The target was the conjugative transfer protein MobI(A/C) from Vibrio, possibly a single domain of it. Its binding site was a largely helical surface, with leucine and methionine side chains bordered by polar and charged ones.

Target sequence: MKKIFTVDLDAESLRDEIYKRIDLIYEAVCDAQSVWMKRVALAEVNRTTVEEKTNYELRVEFSGPSFTIRWICFQFVLHGNKKTRVVKGLSIPESGRYRESQFNRAQDWELDLIKGVEESISPYRVQLKHLMKMHQTMLHLGKVSNRPVTAIPISERVTKPSHSISDYKNKYRR

Starting design, a minibinder of 81 residues: MDEEEIDKEKYKELRKKFIKVLLKLFKLAEENPKNSKDKKKFSEVFAEVLSSLVSGKYSPEELKVMIKLLKLMMKILKESS

The two are predicted to dock like this:
């Protein structure tokens, strides 16, 4: 195997390589989120009742130079004579791997889909944690060396996902 | 022993630790280059980092941060393989 040195390394160069890795993970996670939305949409158009709709959403949220991959649970609460939607983010375990018990409102079909998606994305949560630790250490090195580098938010590097479950449901309806 | 000689001794020990961790990272990078599934292997990037770090002159504070960075690089290589 041949190594090729193309650039003298500094904190900024390593920072940019960290971002390249984060952005590749982001694309893979968005693909998995799309699989979730497509599968849920198919399940819901084949159902006859509103009560068979999913109570869960896989949410990808930007967080500075990186992002989080979190399951959200919806529930409706009466406030007067109007329903208010309560949104609860499920705590991400330190292992990066959700436990089945955290999805206590999931029907069997939902849980099967969640488990499939989680097999593909849960390793990425640990990778993102370590990439961000390295990122913070590189920023610290820049400060100590009197060569500070600026963090670049992921929102300036990638586009937000634009698709929704409704978009796929419209596509699948007869 | 005066403060200047103590500082030189402490710097010498810190540089020894830095070189030791650097050599461990080199060995780890050689052992795992074909296990990467990413388009661009961290082992190639880390080799570039290692080359620039060996030739540089660094303060004690820079060396401490670099040792932490090298340990994180080893962790990432182990988990990416």
């Amino acid at each position: 195997m041949k190594k090729i040195f193309t650039v003298d390394l500094d904190a900024e160069s390593l920072r940019d390589e960290i971002y390249k890795r984060i952005d590749l993970i982001y694309e893979a996670v968005c693909d998995a989120q799309s699989v979730w939305m497509k599968r849920v949409a198919l399940a819901e158009v084949n159902r006859t009742t509103v009560e068979e709709k999913t109570n869960y959403e896989l949410r990808v949220e930007f967080s500075g130079p990186s992002f989080t991959i979190r399951w959200i649970c919806f529930q409706f609460v009466l406030h007067g004579n109007k329903k208010t939607r309560v949104v609860k983010g499920l705590s991400i375990p330190e292992s990066g791997r959700y436990r089945e018990s955290q999805f206590n409102r999931a029907q069997d079909w939902e849980l099967d889909l969640i488990k499939g998606v989680e097999e593909s994305i849960s390793p990425y949560r640990v990778q993102l944690k370590h990439l961000m630790k390295m990122h913070q250490t590189m920023l610290h090195l820049g400060k100590v060396s009197n060569r500070p580098v600026t963090a670049i938010p992921i929102s300036e590097r990638v586009t937000k996902p634009s698709h929704s479950i409704s978009d796929y449901k419209n596509k699948y309806r007869r | 022993m005066d403060e200047e000689e103590i500082d030189k001794e402490k710097y010498k020990e810190l540089r020894k630790k830095f070189i030791k961790v650097l050599l461990k990272l080199f060995k780890l990078a050689e052992e795992n280059p074909k296990n990467s599934k990413d388009k661009k292997k961290f082992s190639e990037v880390f080799a570039e980092v290692l080359s620039s770090l060996v030739s540089g002159k660094y303060s004690p504070e820079e060396l401490k941060v670099m040792i932490k960075l090298l340990k994180l690089m080893m962790k990432i290589l182990k988990e990416s393989s």

The binder initially engaged the target through its second and third helices. On helix 3, L69, L72, M73 and I76 gathered around target M134, while E62, V65 and M66 met target L141. On helix 2, D38 formed a salt bridge with target R21, and F42, V45 and V49 rested against target R21, E17 and L9, respectively. Every structure and effect reported here was a computed prediction, not a measurement.

## Mutant 1

The edits V65->Y/I76->Y/L77->I all lay in binder helix 3. V65 had touched target H140 and L141, I76 had touched target H130, L131 and M134, and L77 had no consistent partner. The mutant was predicted to bind better than the start and became the best design so far.

Y65 extended its reach to target T137 and V144, Y76 exchanged target H130 for Q127, and I77 stayed out of contact. The larger aromatic rings probably covered the target's surface more fully, outweighing the loss of binder D38's salt bridge, although no edit was tested alone.

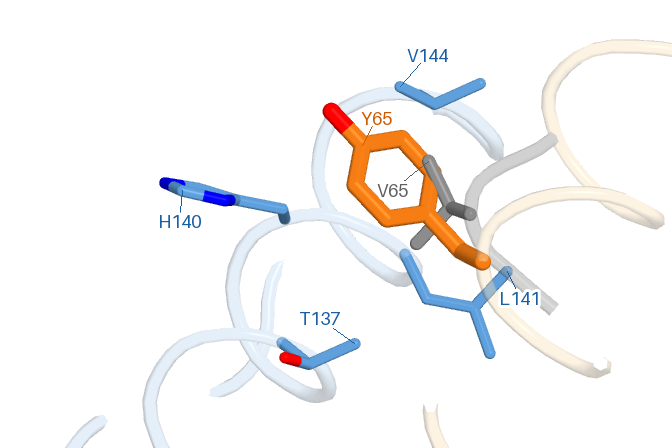
V65->Y, with the old side chain in gray, the new one in orange, and target T137, H140, L141 and V144 in blue. These views use one predicted model apiece and draw its polar contacts as dashes; a bond that most other predictions lack is treated as absent in the text.

## Mutant 2

F46->M/S80->N changed a helix 2 residue lying against target L14 and a helix 3 residue beside target Q127. Predicted affinity was lower than for the best design so far, and the edits were dropped.

M46 reached target L14 and E17, but N80 had no stable contact and binder M73 parted from target M134. These losses along helix 3 may have outweighed the gain on helix 2.

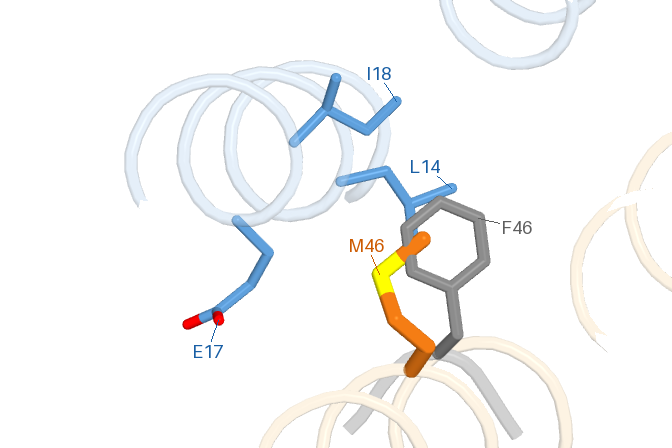
F46->M beside target L14, E17 and I18.

## Mutant 3

K68->M replaced a helix 3 lysine that rested on target T137. Predicted binding was essentially unchanged, so lysine stayed. Methionine made the same contact, suggesting that it depended on the nonpolar stem of the side chain more than on the charge.

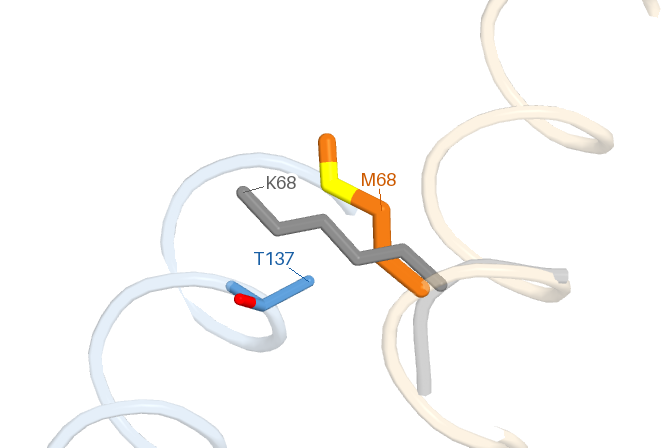
K68->M next to target T137.

## Mutant 4

In D38->S/F46->V/E62->Q, D38 had grazed target R21 and L24, F46 had touched target L14, and E62 had met target L141 and S145, hydrogen bonding to the latter. Predicted affinity was about the same, and the mutant was not kept.

S38 made a backbone hydrogen bond with target R21, V46 fell out of contact, and Q62 retained both L141 and the bond to S145. The changes may have been individually minor or may have cancelled out.

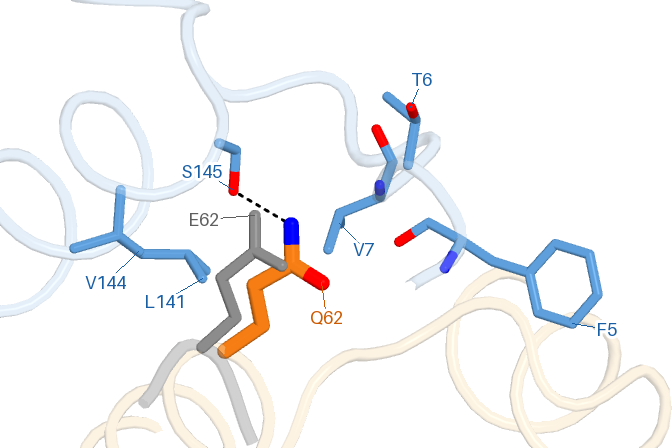
E62->Q among target F5, T6, V7, L141, V144 and S145.

## Mutant 5

S52->E/M66->I/E79->Q altered both contacting helices. S52 had hydrogen bonded to the backbone of target V7, while M66 and E79 had touched target L141 and H130, respectively. The mutant was predicted to bind worse and was set aside.

E52 lost the hydrogen bond, I66 kept L141, and Q79 moved to target V126. The binder shifted, bringing its I19, F26 and E30 into the interface and separating its F42 from target R21. Glutamate, which cannot donate a hydrogen bond as serine does, may have removed an anchor.

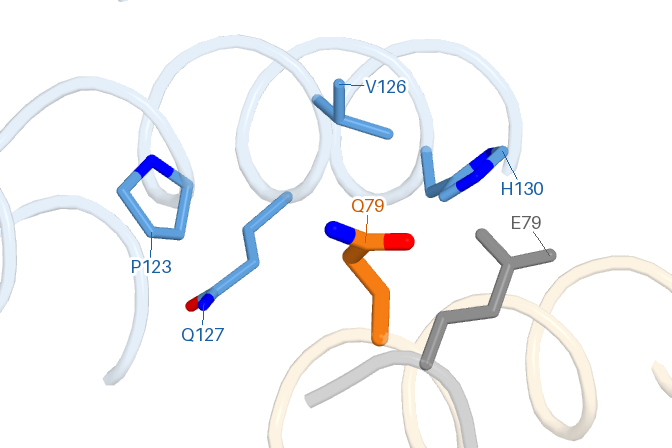
E79->Q near target P123, V126, Q127 and H130.

## Mutant 6

F46->V/S80->E replaced the binder residues touching target L14 and Q127, respectively. Predicted binding changed little, and neither edit was retained.

V46 again made no lasting contact, while E80 formed a salt bridge with target R21. The new ion pair may have offset the lost packing, or both may have mattered little.

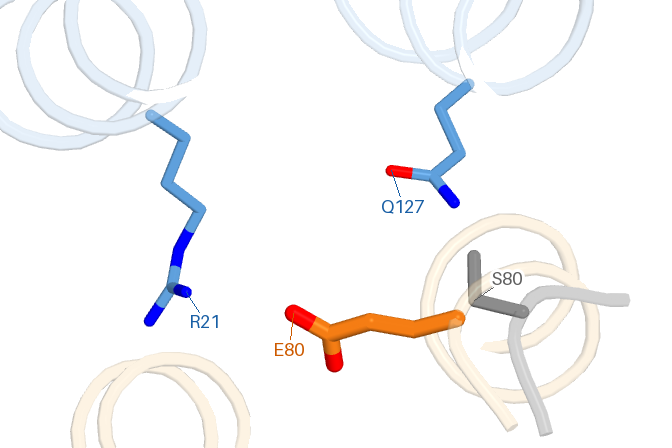
S80->E with target R21 and Q127.

## Mutant 7

D38->Y/S80->D changed an aspartate lightly touching target R21 and L24 and a serine against target Q127. Predicted affinity was far lower, and the edits were discarded.

Y38 found no stable partner, D80 only brushed Q127, and the binder moved, with its F42 leaving target R21. A bulky ring at position 38 may have been hard to accommodate in the earlier orientation, but its effect could not be separated from that of D80.

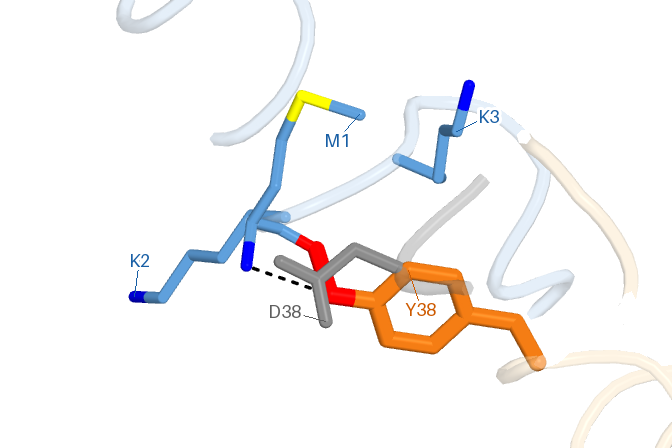
D38->Y with target M1, K2 and K3, the old binder superimposed on the new pose.

## Mutant 8

Before K37->Q/E62->Q/E79->S, K37 on helix 2 had no regular partner, E62 lay against target L141 and S145, and E79 against target H130. The combination was expected to enhance affinity, and all three edits were carried forward.

Q37 remained out of contact, Q62 kept L141 and the hydrogen bond to S145, and S79 skimmed target V126, Q127 and H130. The contacts did not clearly explain the gain, and E62->Q had also appeared in the neutral mutant 4.

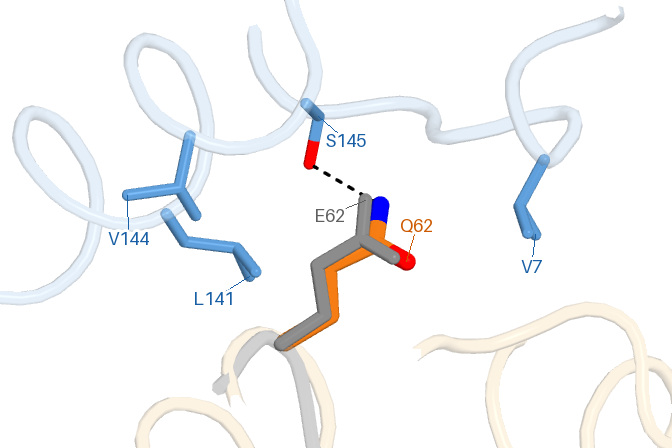
E62->Q beside target V7, L141, V144 and S145.

## Mutant 9

Y65->W/L72->Q/S80->F ran along helix 3. Y65 had covered target T137, H140, L141 and V144, L72 had met target K133 and M134, and S80 had grazed target P123 and Q127. Predicted affinity was similar, and the best design so far stood.

W65 covered the same residues as tyrosine, Q72 kept its neighbours and added a hydrogen bond to target T137, and F80 leaned on Q127. The new bond may only have repaid the cost of removing a polar group from water.

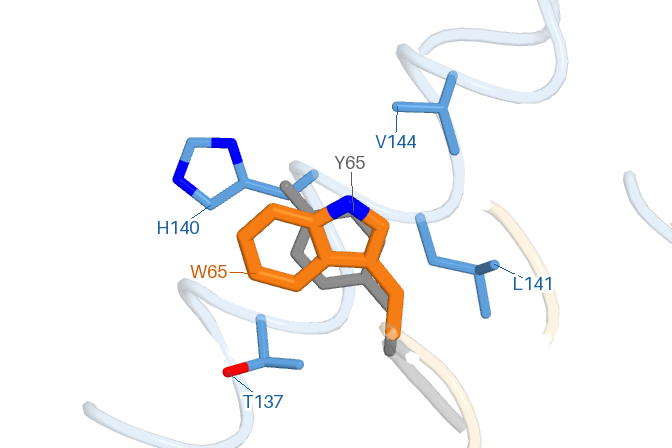
Y65->W against target T137, H140, L141 and V144.

## Mutant 10

S79->W enlarged a residue near the end of helix 3 that had skimmed target V126, Q127 and H130. Predicted binding was reduced, so serine stayed.

W79 settled against V126, and binder D38 regained its salt bridge with target R21. These contacts did not account for the decline, although a large nonpolar ring may have suited this partly polar edge poorly.

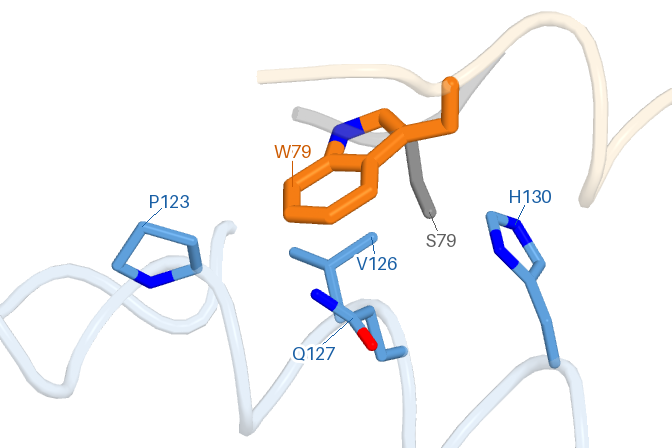
S79->W near target P123, V126, Q127 and H130.

## Mutant 11

K41->R/K75->L replaced a helix 2 lysine in glancing contact with target R21 and a helix 3 lysine against target H130. Predicted binding was effectively unchanged, and the edits were not adopted.

Both new residues kept those contacts, and binder F42 also reached target M134. As at position 68, a nonpolar side chain apparently could stand in for the stem of K75.

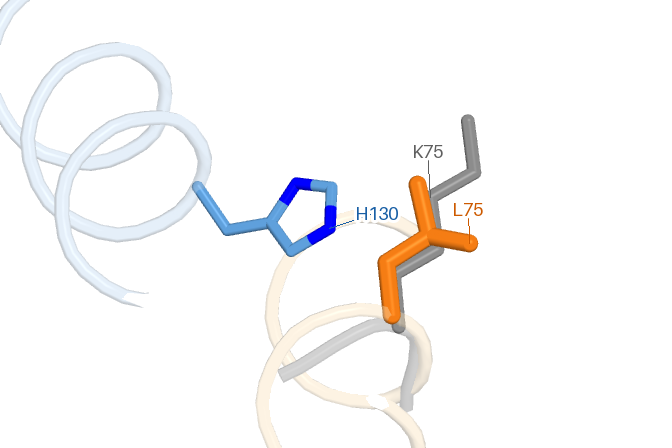
K75->L next to target H130.

## Mutant 12

L53->V shortened a helix 2 residue that had no persistent contact with the target. The mutant was predicted to bind better and became the best design so far.

V53 did not engage the target either, but binder D38 gained a salt bridge with target K20, and binder F42 gained target L14 and M134. The effect of this lone edit was probably indirect, with the smaller side chain letting helix 2 seat differently.

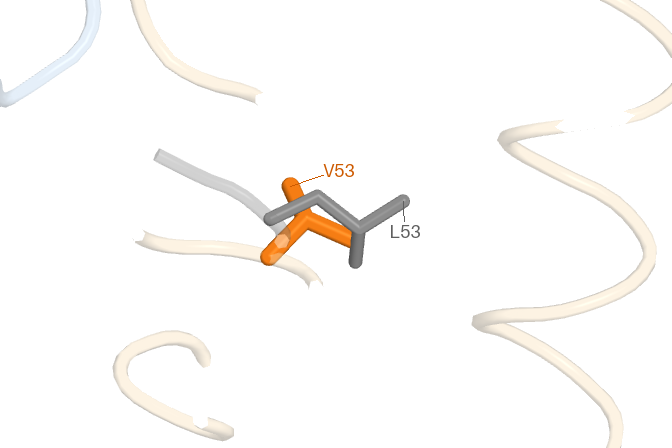
L53->V, with no target residue near enough to be drawn.

## Mutant 13

V45->L/A47->I enlarged two helix 2 residues. V45 had only just reached target L9 and L14, and A47 had no regular partner. Predicted affinity was higher, and both edits were kept.

L45 lay against target S13 and L14, while I47 stayed off the interface. Binder Y76 gained contact with target M134, and binder F42 lost target I18. Leucine's extra length plausibly closed a gap, though an indirect contribution from I47 remained possible.

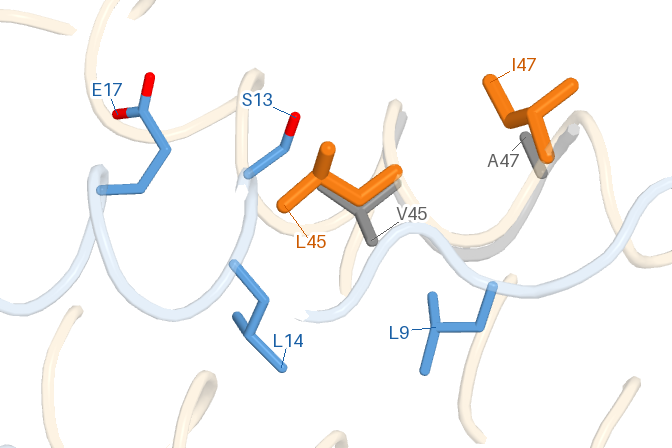
V45->L/A47->I with target L9, S13, L14 and E17.

## Mutant 14

In D38->E/S52->T/K68->M, D38 had held a salt bridge with target K20 and a backbone hydrogen bond with target R21. S52 had bonded to the backbone of target V7, and K68 had touched target T137. The mutant was predicted to bind far worse and was discarded.

E38 moved its salt bridge to R21, T52 lost the bond to V7, and M68 kept T137. Binder K41, F42 and L45 lost target E17, L14 and S13, respectively, although F42 and L45 found other partners. Disturbing polar anchors at both ends of helix 2 may explain the large drop.

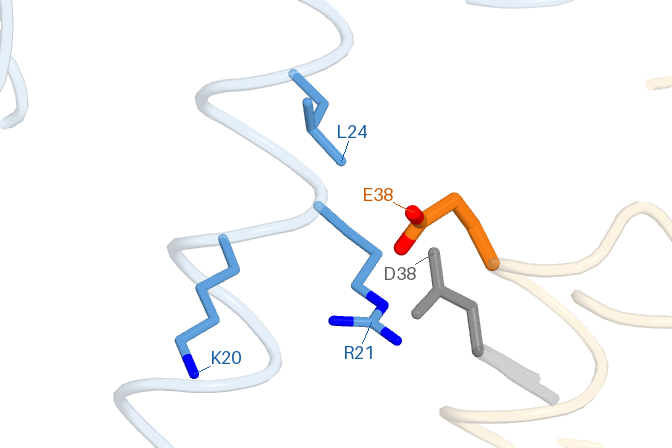
D38->E beside target K20, R21 and L24.

## Mutant 15

D38->E/V49->I/K75->S changed the aspartate bound to target K20 and R21, a valine against target loop residues V7, D8 and L9, and a lysine on target H130. The edits were expected to reduce affinity and were not kept.

E38 rested on target L24 without a salt bridge, I49 left the loop for target L14, and S75 still met H130. Helix 2 contacts rearranged much as in mutant 14. Losing either the ion pair or the loop contact could have been responsible.

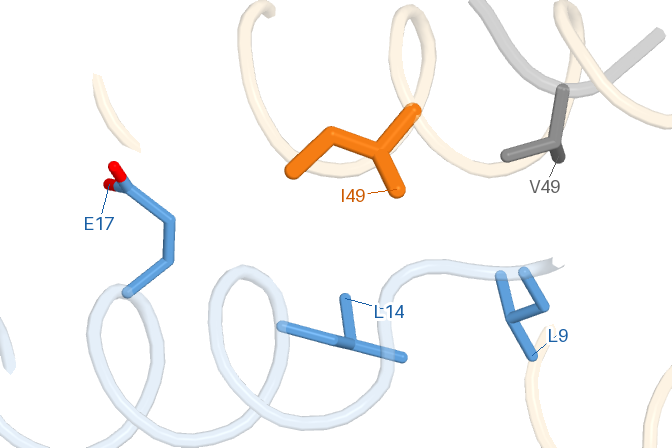
V49->I with target L9, L14 and E17, the old binder overlaid on the new pose.

## Mutant 16

D38->E/K68->M altered the binder's partner for target K20 and R21 and its partner for target T137. Predicted affinity was lower, leaving the best design so far in place.

E38 paired with R21 instead of K20, M68 kept T137, and helix 2 contacts rearranged as in mutant 14. Because K68->M alone had been neutral in an earlier design, the longer acid was the likelier cause. Mutant 14 differed only by S52->T and fell further, which pointed to a role for the serine's hydrogen bond.

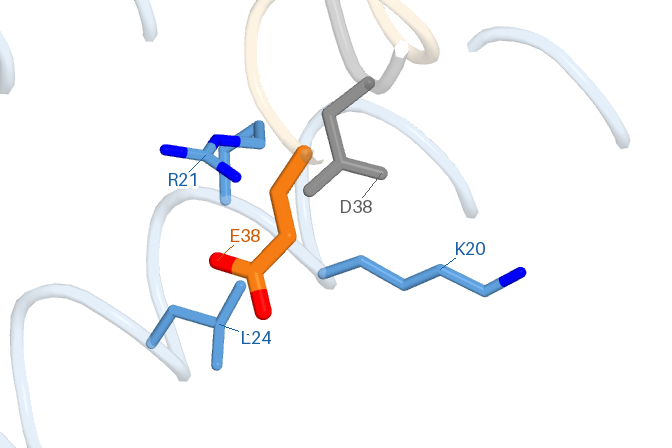
D38->E near target K20, R21 and L24.

## Mutant 17

E48->R reversed the charge of a helix 2 residue that had brushed target V7. Predicted binding was reduced, and glutamate was retained.

R48 made no lasting contact, and binder K41, F42 and L45 again lost target E17, L14 and S13. This rearrangement was therefore not specific to D38->E, suggesting that even a peripheral edit could unsettle helix 2.

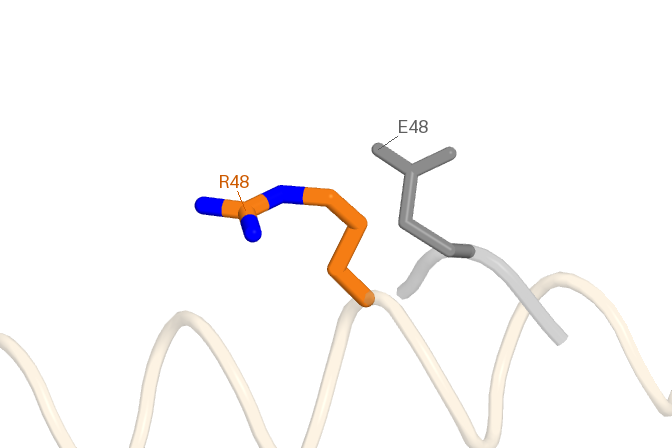
E48->R, with the old binder superimposed on the new pose and no target residue close enough to draw.

## Mutant 18

N32->M/D38->E/L72->Y changed a loop residue with no regular partner, the aspartate bound to target K20 and R21, and a leucine against target K133 and M134. The mutant was predicted to bind worse and was set aside.

M32 stayed out of contact, Y72 kept leucine's neighbours, and E38 paired with R21. Binder K41, F42 and L45 lost the same contacts as in the other E38 mutants, making that edit a plausible but unproven cause.

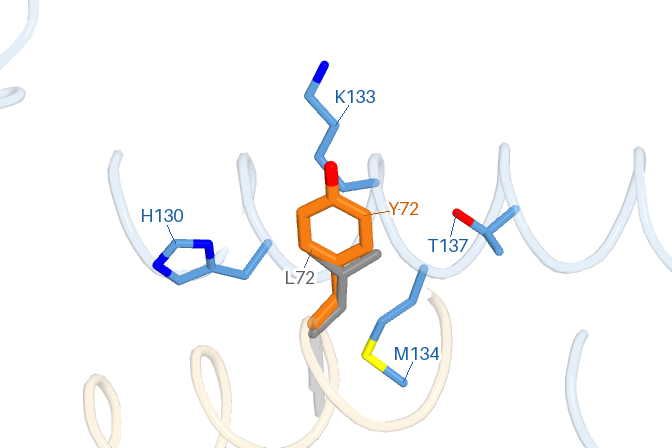
L72->Y among target H130, K133, M134 and T137.

## The resulting design and the target's preferences

The best design overall was mutant 13, which was predicted to bind far better than the start and had a confidently modelled interface. It carried K37->Q/V45->L/A47->I/L53->V/E62->Q/V65->Y/I76->Y/L77->I/E79->S.

Final sequence: MDEEEIDKEKYKELRKKFIKVLLKLFKLAEENPKNSQDKKKFSELFIEVLSSVVSGKYSPEQLKYMIKLLKLMMKYIKSSS

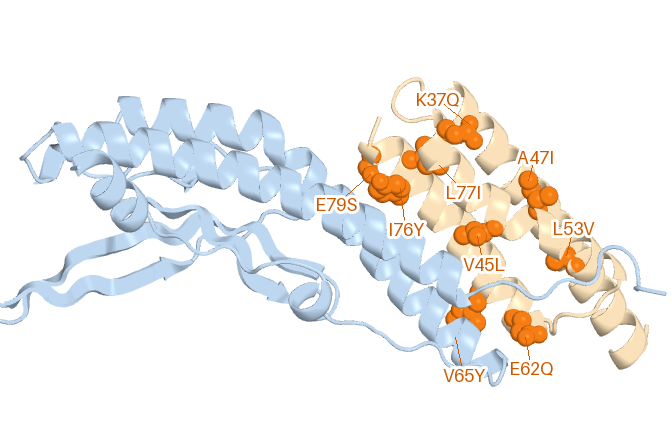
The final complex, with the target in pale blue, the binder in pale orange and side chains that differ from the start as orange spheres.

The predictions favored a largely nonpolar face on binder helix 3, with M66, L69, L72 and M73 covering the patch around target M134, M138 and L141. Aromatic residues at 65 and 76, introduced together, flanked this core, and Q62 hydrogen bonded to target S145. Binder positions 68 and 75 tolerated nonpolar replacements without benefit, while position 79 did better with serine than with tryptophan.

On helix 2, the predictions favored nonpolar F42, L45 and V49 along the surface around target L9 and L14, with valine rather than leucine at the non-contacting position 53. Short polar side chains lay at either end: D38 paired with target K20, and S52 bonded to the backbone of target V7. Binder S51 and Y58 also bonded to the backbone of that target loop, and binder K57 paired with target D8.

The predictions argued against arginine at binder position 48 and tryptophan at 79, each tested alone. Less directly, they argued against glutamate or tyrosine at 38 and against replacing S52. Even conservative edits accompanied lower predicted affinity when helix 2 lost its polar anchors.